The target was the bacterial transcriptional regulator YqjI.

Target sequence: MISKDLIAASSRPLILSLLSKKESYGYEIIKNIQELSDSNIIWKDGMLYPVLKKLCENGLVESEWKTIDGRKRKYYKITALGLEALRTEKSQWKIVNTTLNNIWGCSLCSD

Starting nanobody, with both chains numbered sequentially: QVQLVESGGGLVQAGGSLKVSCAASGRTSSIYILAWFRQAPGKEREFVSGILTDGRTLYADSVKGRFTISRDNTKNTVSLQMDSLKPEDTAVYYCAAIDLDPGATGFFYLIIYWGQGTQVTVSS

Modelled complex:
């Protein structure tokens, strides 16, 4: 289980990273993050949709209603600005990871 | 604090051209992206185009090939040349300055300063 503050700090790069691979809708985003994290990250609707709303307001993500497989869903797509923000986000996380590894004298990863 | 002043909006016929400009003043040295957004009646504000400090340009798919963003570093202005305009381009166009501020409060560390907007109307 991951702390509330770390979930909040990681939500933007996680969402942008998923959307950089393909457009998606809210339930699918929650499910994919849960699966990718082995259920260590479980987002509730009240956590996800305010972040998506802010991403849309800032122009990092766009939304569109689509009907796929008979289901009408609100799909989210990363914009060119969102891809640039993601590049910046990756750089920020790399700095933190590198600094922690230097202090700990080891990798964060299981390997 | 950043101040943004737009100019150049107006009425133009479909197929025509219009140029909007934005002058940025204040604490502009930290600004990462100068951008244009637009908001049509009843719609969410959407990203249109941006230009980074390193000169790279960004465009929404809906305007690529028709709009050209440029910056004059000596005047600290950003302009959007809009060609082949369509009625769907009718909106209030907002200049935006986007800063990466590690000290920002809230859920995001992006700070966006907004202009007051300029109306662009494309008649059929």

All structures and binding effects described here were computed and would need confirmation by experiment.

## Round 1: R56D

For R56D, the model expected binding to fall. Arg56, in the binder's CDR2, had formed a salt bridge with target Glu84, despite lying near the like-charged target Arg87. Aspartate kept no steady contact, probably because it was shorter and shared the glutamate's charge. New packing by binder Phe37 on target Leu81 and binder Phe107 on target Arg12 did not compensate, and the starting design remained the baseline.

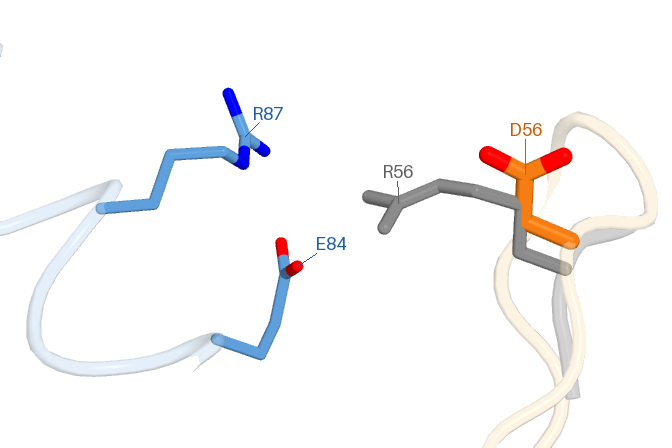
R56D beside target Glu84 and Arg87, with the old side chain gray, the new one orange and target residues blue. These views use one predicted model apiece and draw its polar contacts as dashes; only those that persist from model to model count as bonds in the text.

## Round 2: L58M

The model indicated that L58M greatly weakened the interface. Binder Leu58, also in CDR2, had packed against Leu81 and Glu84 on a target helix, whereas the methionine variant could not be placed reliably. Since both side chains are hydrophobic, leucine's compact, branched shape may have mattered more than hydrophobicity alone. Leucine was retained.

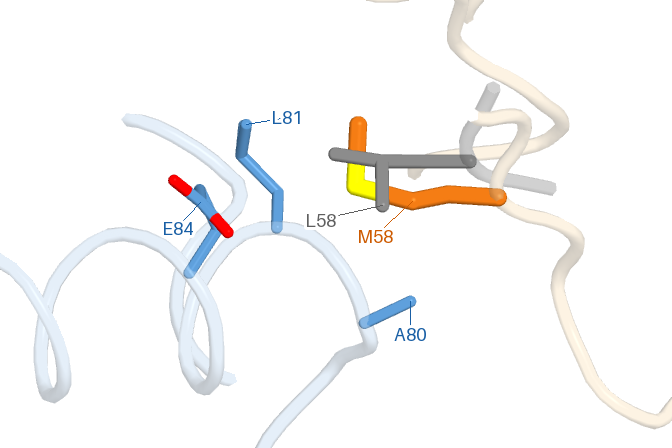
L58M with target Ala80, Leu81 and Glu84.

## Round 3: L100P

Set against the baseline, the L100P variant was about equal in predicted binding. Neither leucine nor proline at this CDR3 position made lasting contact with the target, which may explain the tolerance. Binder Phe108 lost its packing on target Arg12 at no apparent cost. The mutation was not carried forward.

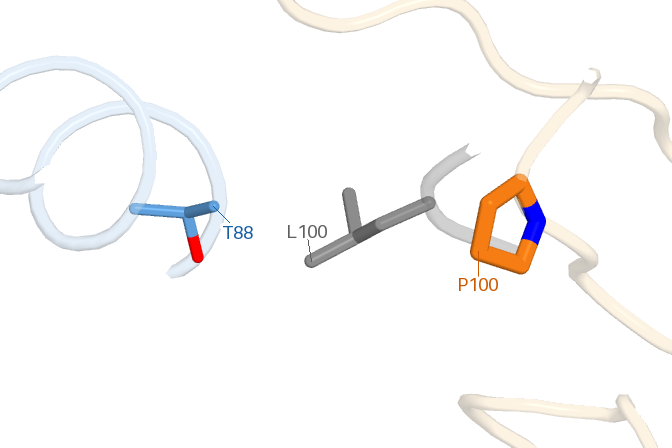
L100P near target Thr88.

## Round 4: R56H

The computed verdict on R56H was reduced binding. Histidine, shorter than arginine and mostly uncharged at neutral pH, lost the salt bridge to target Glu84 and found no stable partner. Binder Phe107 gained packing on target Trp93, but the baseline stood. Avoiding a negative charge at binder position 56 thus seemed insufficient.

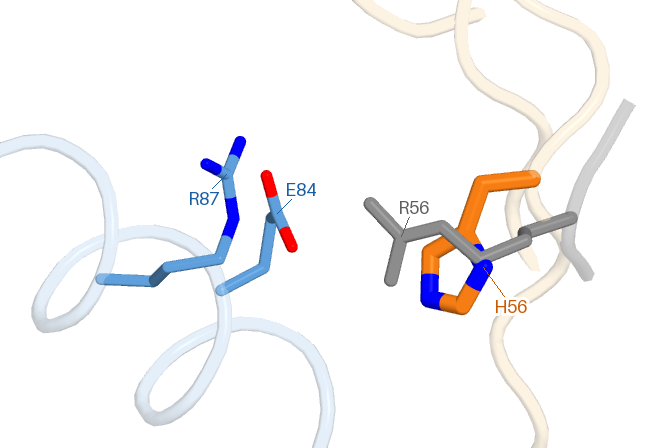
R56H with target Glu84 and Arg87.

## Round 5: L58F

Had the binder taken on L58F, the predicted result would have been a large loss of binding. Leucine's packing on target Leu81 and Glu84 gave way to an uncertain binding arrangement. A rigid ring apparently suited this site no better than flexible methionine, again suggesting a close requirement for shape, and Leu58 stayed in the binder.

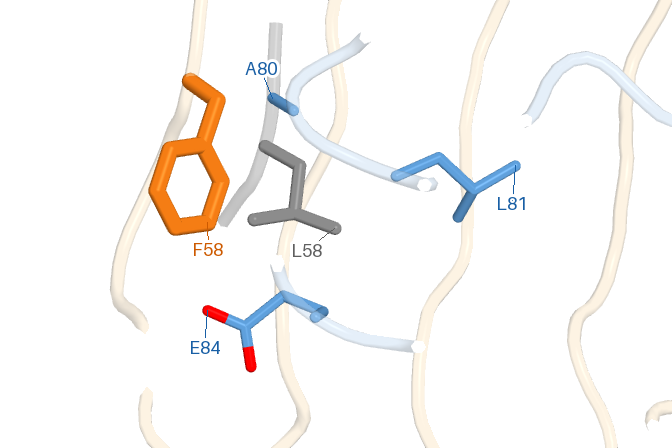
L58F with target Ala80, Leu81 and Glu84.

## Round 6: R56Y+L100D+Y109P

Once R56Y+L100D+Y109P was in the sequence, predicted affinity was far lower. The mutations removed the arginine that paired with target Glu84 and the CDR3 tyrosine that hydrogen-bonded to and packed on target Glu89, while adding a charge at the noncontacting position 100. No dependable complex emerged, and the loss could not be assigned to any one change. All were discarded.

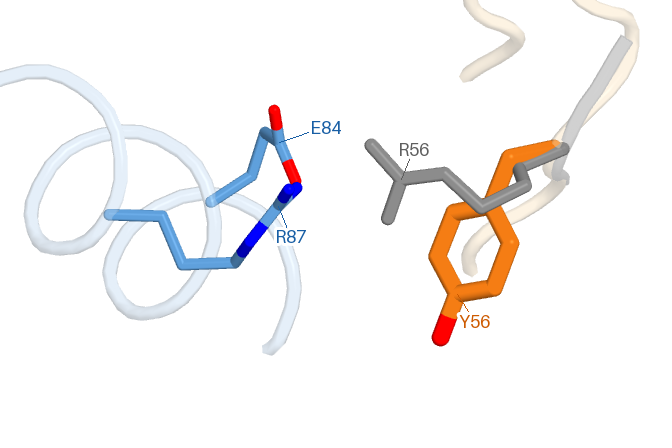
R56Y laid onto the earlier design's pose, with target Glu84 and Arg87.

## Round 7: Y32F

For Y32F, the model expected binding to decline. Tyr32, in the binder's CDR1, had hydrogen-bonded to and packed against target Glu84; phenylalanine only grazed target Thr88. As the residues differ only by a hydroxyl, that group probably helped hold the ring against the helix in this pose. Tyrosine was kept.

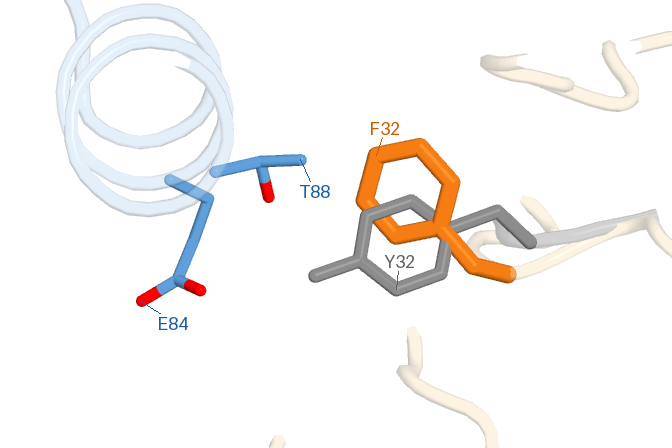
Y32F with target Glu84 and Thr88.

## Round 8: Y32T+F108L+I112V

According to the model, Y32T+F108L+I112V left the strength of the interface about intact, although the binder shifted. Thr32 and Val112 lost their predecessors' contacts with target Glu84 and Asn58, respectively. In CDR3, Phe108 had packed on target Arg12, Lys54 and Leu55; Leu108 instead formed a backbone hydrogen bond to Arg12 and packed on Glu89 and Gln92. Binder Leu110 also reached target Asn58. These gains may have offset the losses, suggesting that Tyr32 was dispensable in another pose. The baseline was unchanged.

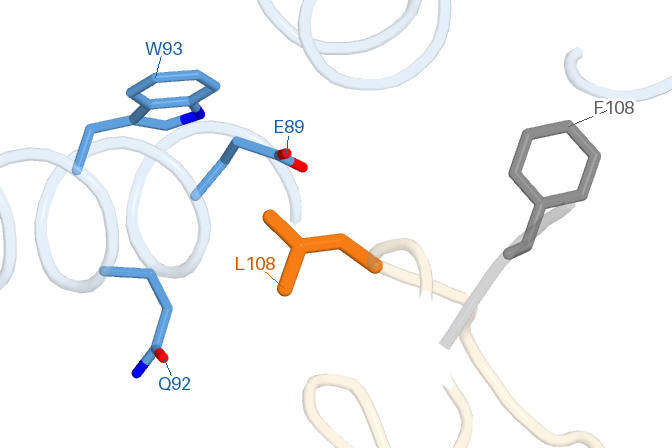
F108L with target Glu89, Gln92 and Trp93, the old binder laid onto the new pose.

## Round 9: R56Y

Compared with the baseline, R56Y alone was inferior in predicted binding and yielded no trustworthy placement. Tyrosine can donate a hydrogen bond but lacks the charge for a salt bridge to target Glu84. Arginine was retained, and the results for aspartate, histidine and tyrosine together suggested a need for a long, positive side chain.

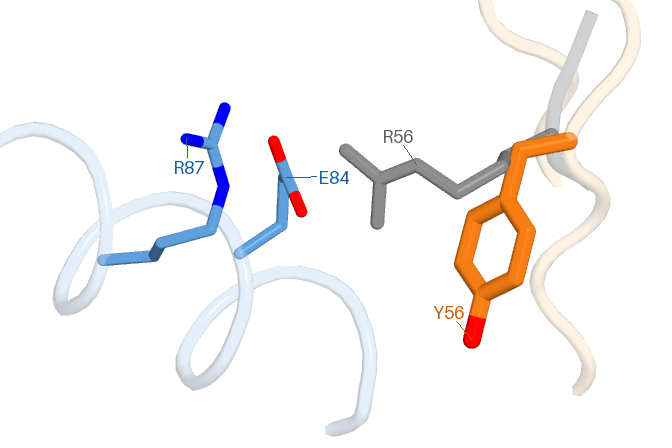
R56Y with target Glu84 and Arg87.

## Round 10: I112F

The computed verdict on I112F was improved binding. At this CDR3 position, both isoleucine and phenylalanine packed on target Asn58. The broad ring may have covered the asparagine's flat amide better, although the unchanged partner left the gain largely unexplained. This variant became the baseline.

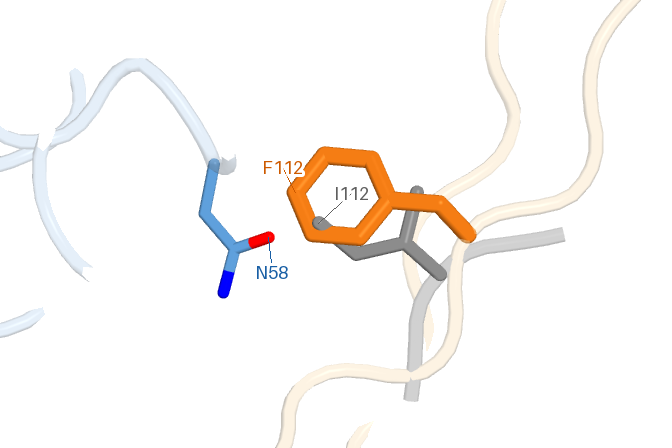
I112F against target Asn58.

## Round 11: Y32V+I33N+L52F

Adopting Y32V+I33N+L52F would, by prediction, have caused a severe loss of binding. In the new baseline, binder Tyr32 hydrogen-bonded to target Thr88 and to both the side chain and backbone of Glu84. Binder Ile33 brushed target Leu81 and Glu84, and Leu52 in CDR2 packed on Glu84. The rejected variant had no well-defined position on the target, perhaps because hydrogen bonding and packing around that glutamate were disturbed together.

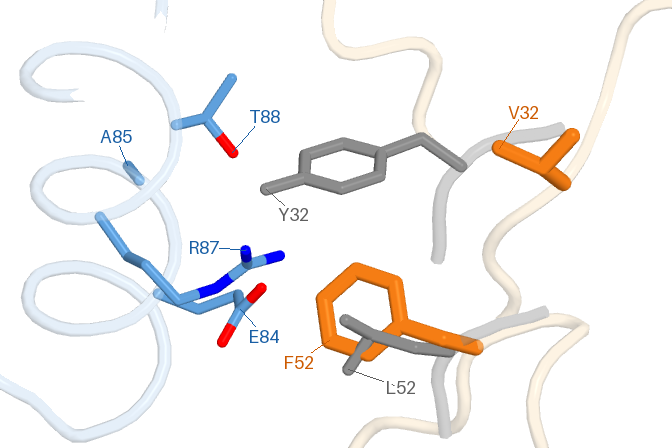
Y32V and L52F with target Glu84, Ala85, Arg87 and Thr88.

## Round 12: I111N

With I111N in the sequence, predicted affinity was essentially unchanged. Neither residue at this CDR3 position engaged the target steadily, so exchanging a hydrophobic side chain for a polar one presumably mattered little. The baseline kept Ile111.

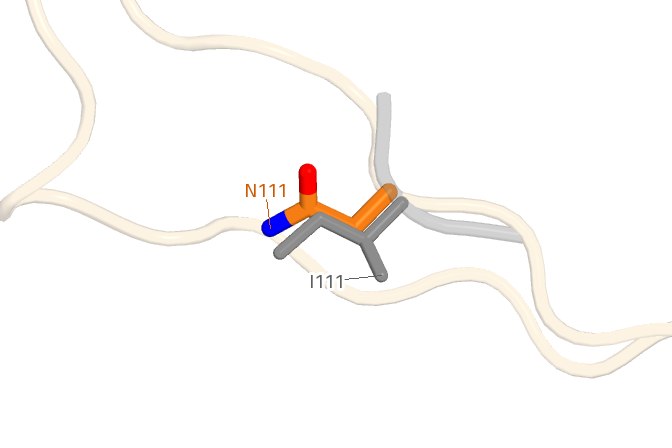
I111N, with no target residue close enough to be drawn.

## Round 13: Y32Q+L58M+L110M

For Y32Q+L58M+L110M, the model expected binding to fall sharply. The mutations replaced binder Tyr32 and Leu58, which met the target helix around Glu84, and Leu110 in CDR3, which packed on target Leu60. The variant could not be positioned with confidence and was dropped. L58M had been very damaging alone and might have sufficed here, leaving the other effects unknown.

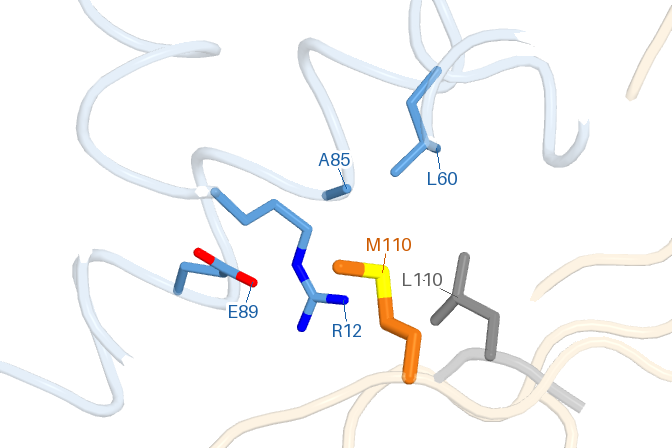
L110M with target Arg12, Leu60, Ala85 and Glu89.

## Round 14: G106E+F108W+F112G

The model suggested that G106E+F108W+F112G roughly preserved the interface's strength. In CDR3, Glu106 lost the glycine's faint contact with target Ala9, Trp108 packed on target Leu60 instead of Arg12, and Gly112 gave up target Asn58. Binder Phe47 gained packing on target Gly59, while binder Tyr32 lost its bond to Thr88 and binder Leu58 its packing on Glu84. The new contacts may have compensated even for the missing ring at 112, but the variant was not adopted.

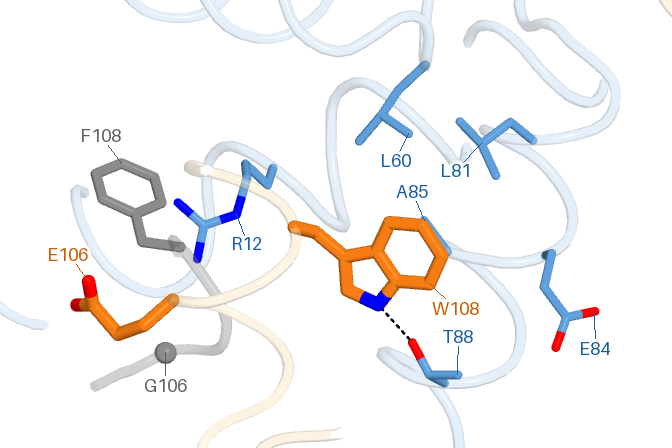
F108W and G106E with target residues including Arg12, Leu60 and Glu84, the old binder laid onto the new pose.

## Round 15: Y32W+L58Y+F107M

Set against the baseline, Y32W+L58Y+F107M was far inferior in predicted binding. Larger aromatics replaced binder Tyr32 and Leu58 beside target Glu84, and methionine replaced Phe107 of CDR3, which had packed on target Arg12 and formed a backbone hydrogen bond with it. No reliable arrangement resulted. Crowding at position 58 was plausible given L58F, though not isolated, and the baseline held.

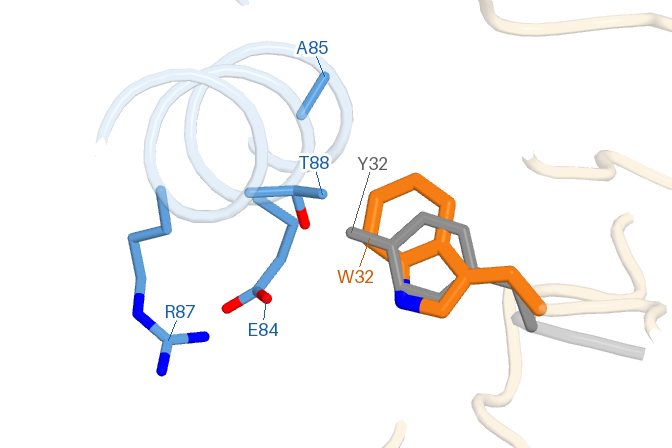
Y32W with target Glu84, Ala85, Arg87 and Thr88.

## Round 16: L52P+D99L+T105I

The computed verdict on L52P+D99L+T105I was improved binding. Pro52 packed on target Glu84, as leucine had. In CDR3, position 99 remained without steady contact, while Ile105 lightly touched target Ala9, which threonine had not. Binder Ile33 now packed on target Leu81 and Glu84, and binder Phe108 on target Thr88, whereas binder Tyr32 lost its packing and hydrogen bond with the Glu84 side chain. The gain may have come from neighboring residues settling more closely, but no single mutation could be credited. All three were kept.

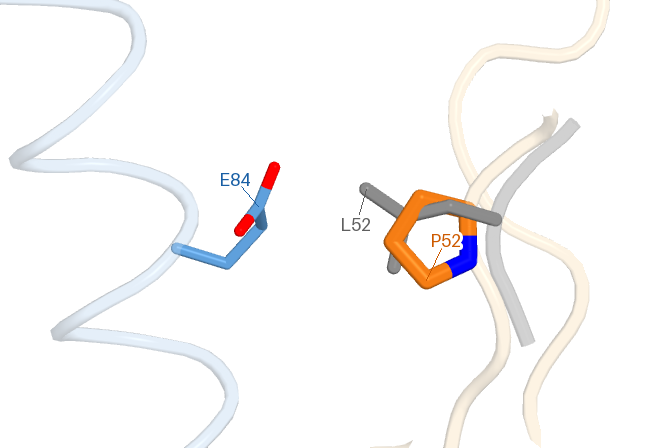
L52P against target Glu84.

## The final design and the target's preferences

The best design carried L52P+D99L+T105I+I112F. Its predicted binding was far better than that of the starting nanobody, with moderate confidence in the modelled interface.

Final sequence: QVQLVESGGGLVQAGGSLKVSCAASGRTSSIYILAWFRQAPGKEREFVSGIPTDGRTLYADSVKGRFTISRDNTKNTVSLQMDSLKPEDTAVYYCAAILLDPGAIGFFYLIFYWGQGTQVTVSS

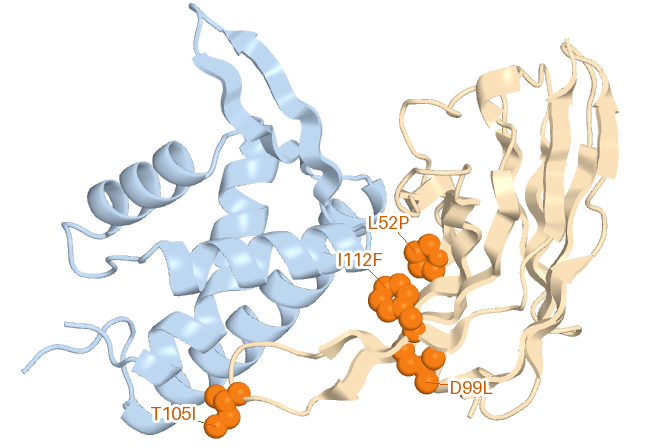
The final complex, with the target pale blue, the binder pale orange and side chains differing from the start as orange spheres.

The predictions favored a binder centered on the target helix bearing Leu81 and Glu84. Leu81 was covered by the binder's hydrophobic Ile33, Phe47, Leu58 and Ile98. Glu84 received a salt bridge from binder Arg56, packing from Ile33, Pro52 and Leu58, and a hydrogen bond to its backbone from Tyr32, which also bonded to target Thr88. The clearest preferences were a long, positive side chain at binder position 56 and leucine's branched shape at 58, followed by tyrosine over phenylalanine at 32.

Around this center, framework Phe37 lay on target Asn58 and Gly59, and framework Asp61 paired with target Lys77. CDR3 supplied hydrophobic packing, with Phe107 on target Ala9, Phe108 on Thr88, Glu89 and Gln92, Leu110 on Leu60, and Phe112 on Asn58. This loop appeared more adaptable: phenylalanine was preferred to isoleucine at 112 without being indispensable, and single substitutions at 100 and 111 made little difference. The predictions argued chiefly against acidic or neutral replacements for binder Arg56, methionine or aromatic rings at binder position 58, and removal of the Tyr32 hydroxyl without compensating contacts.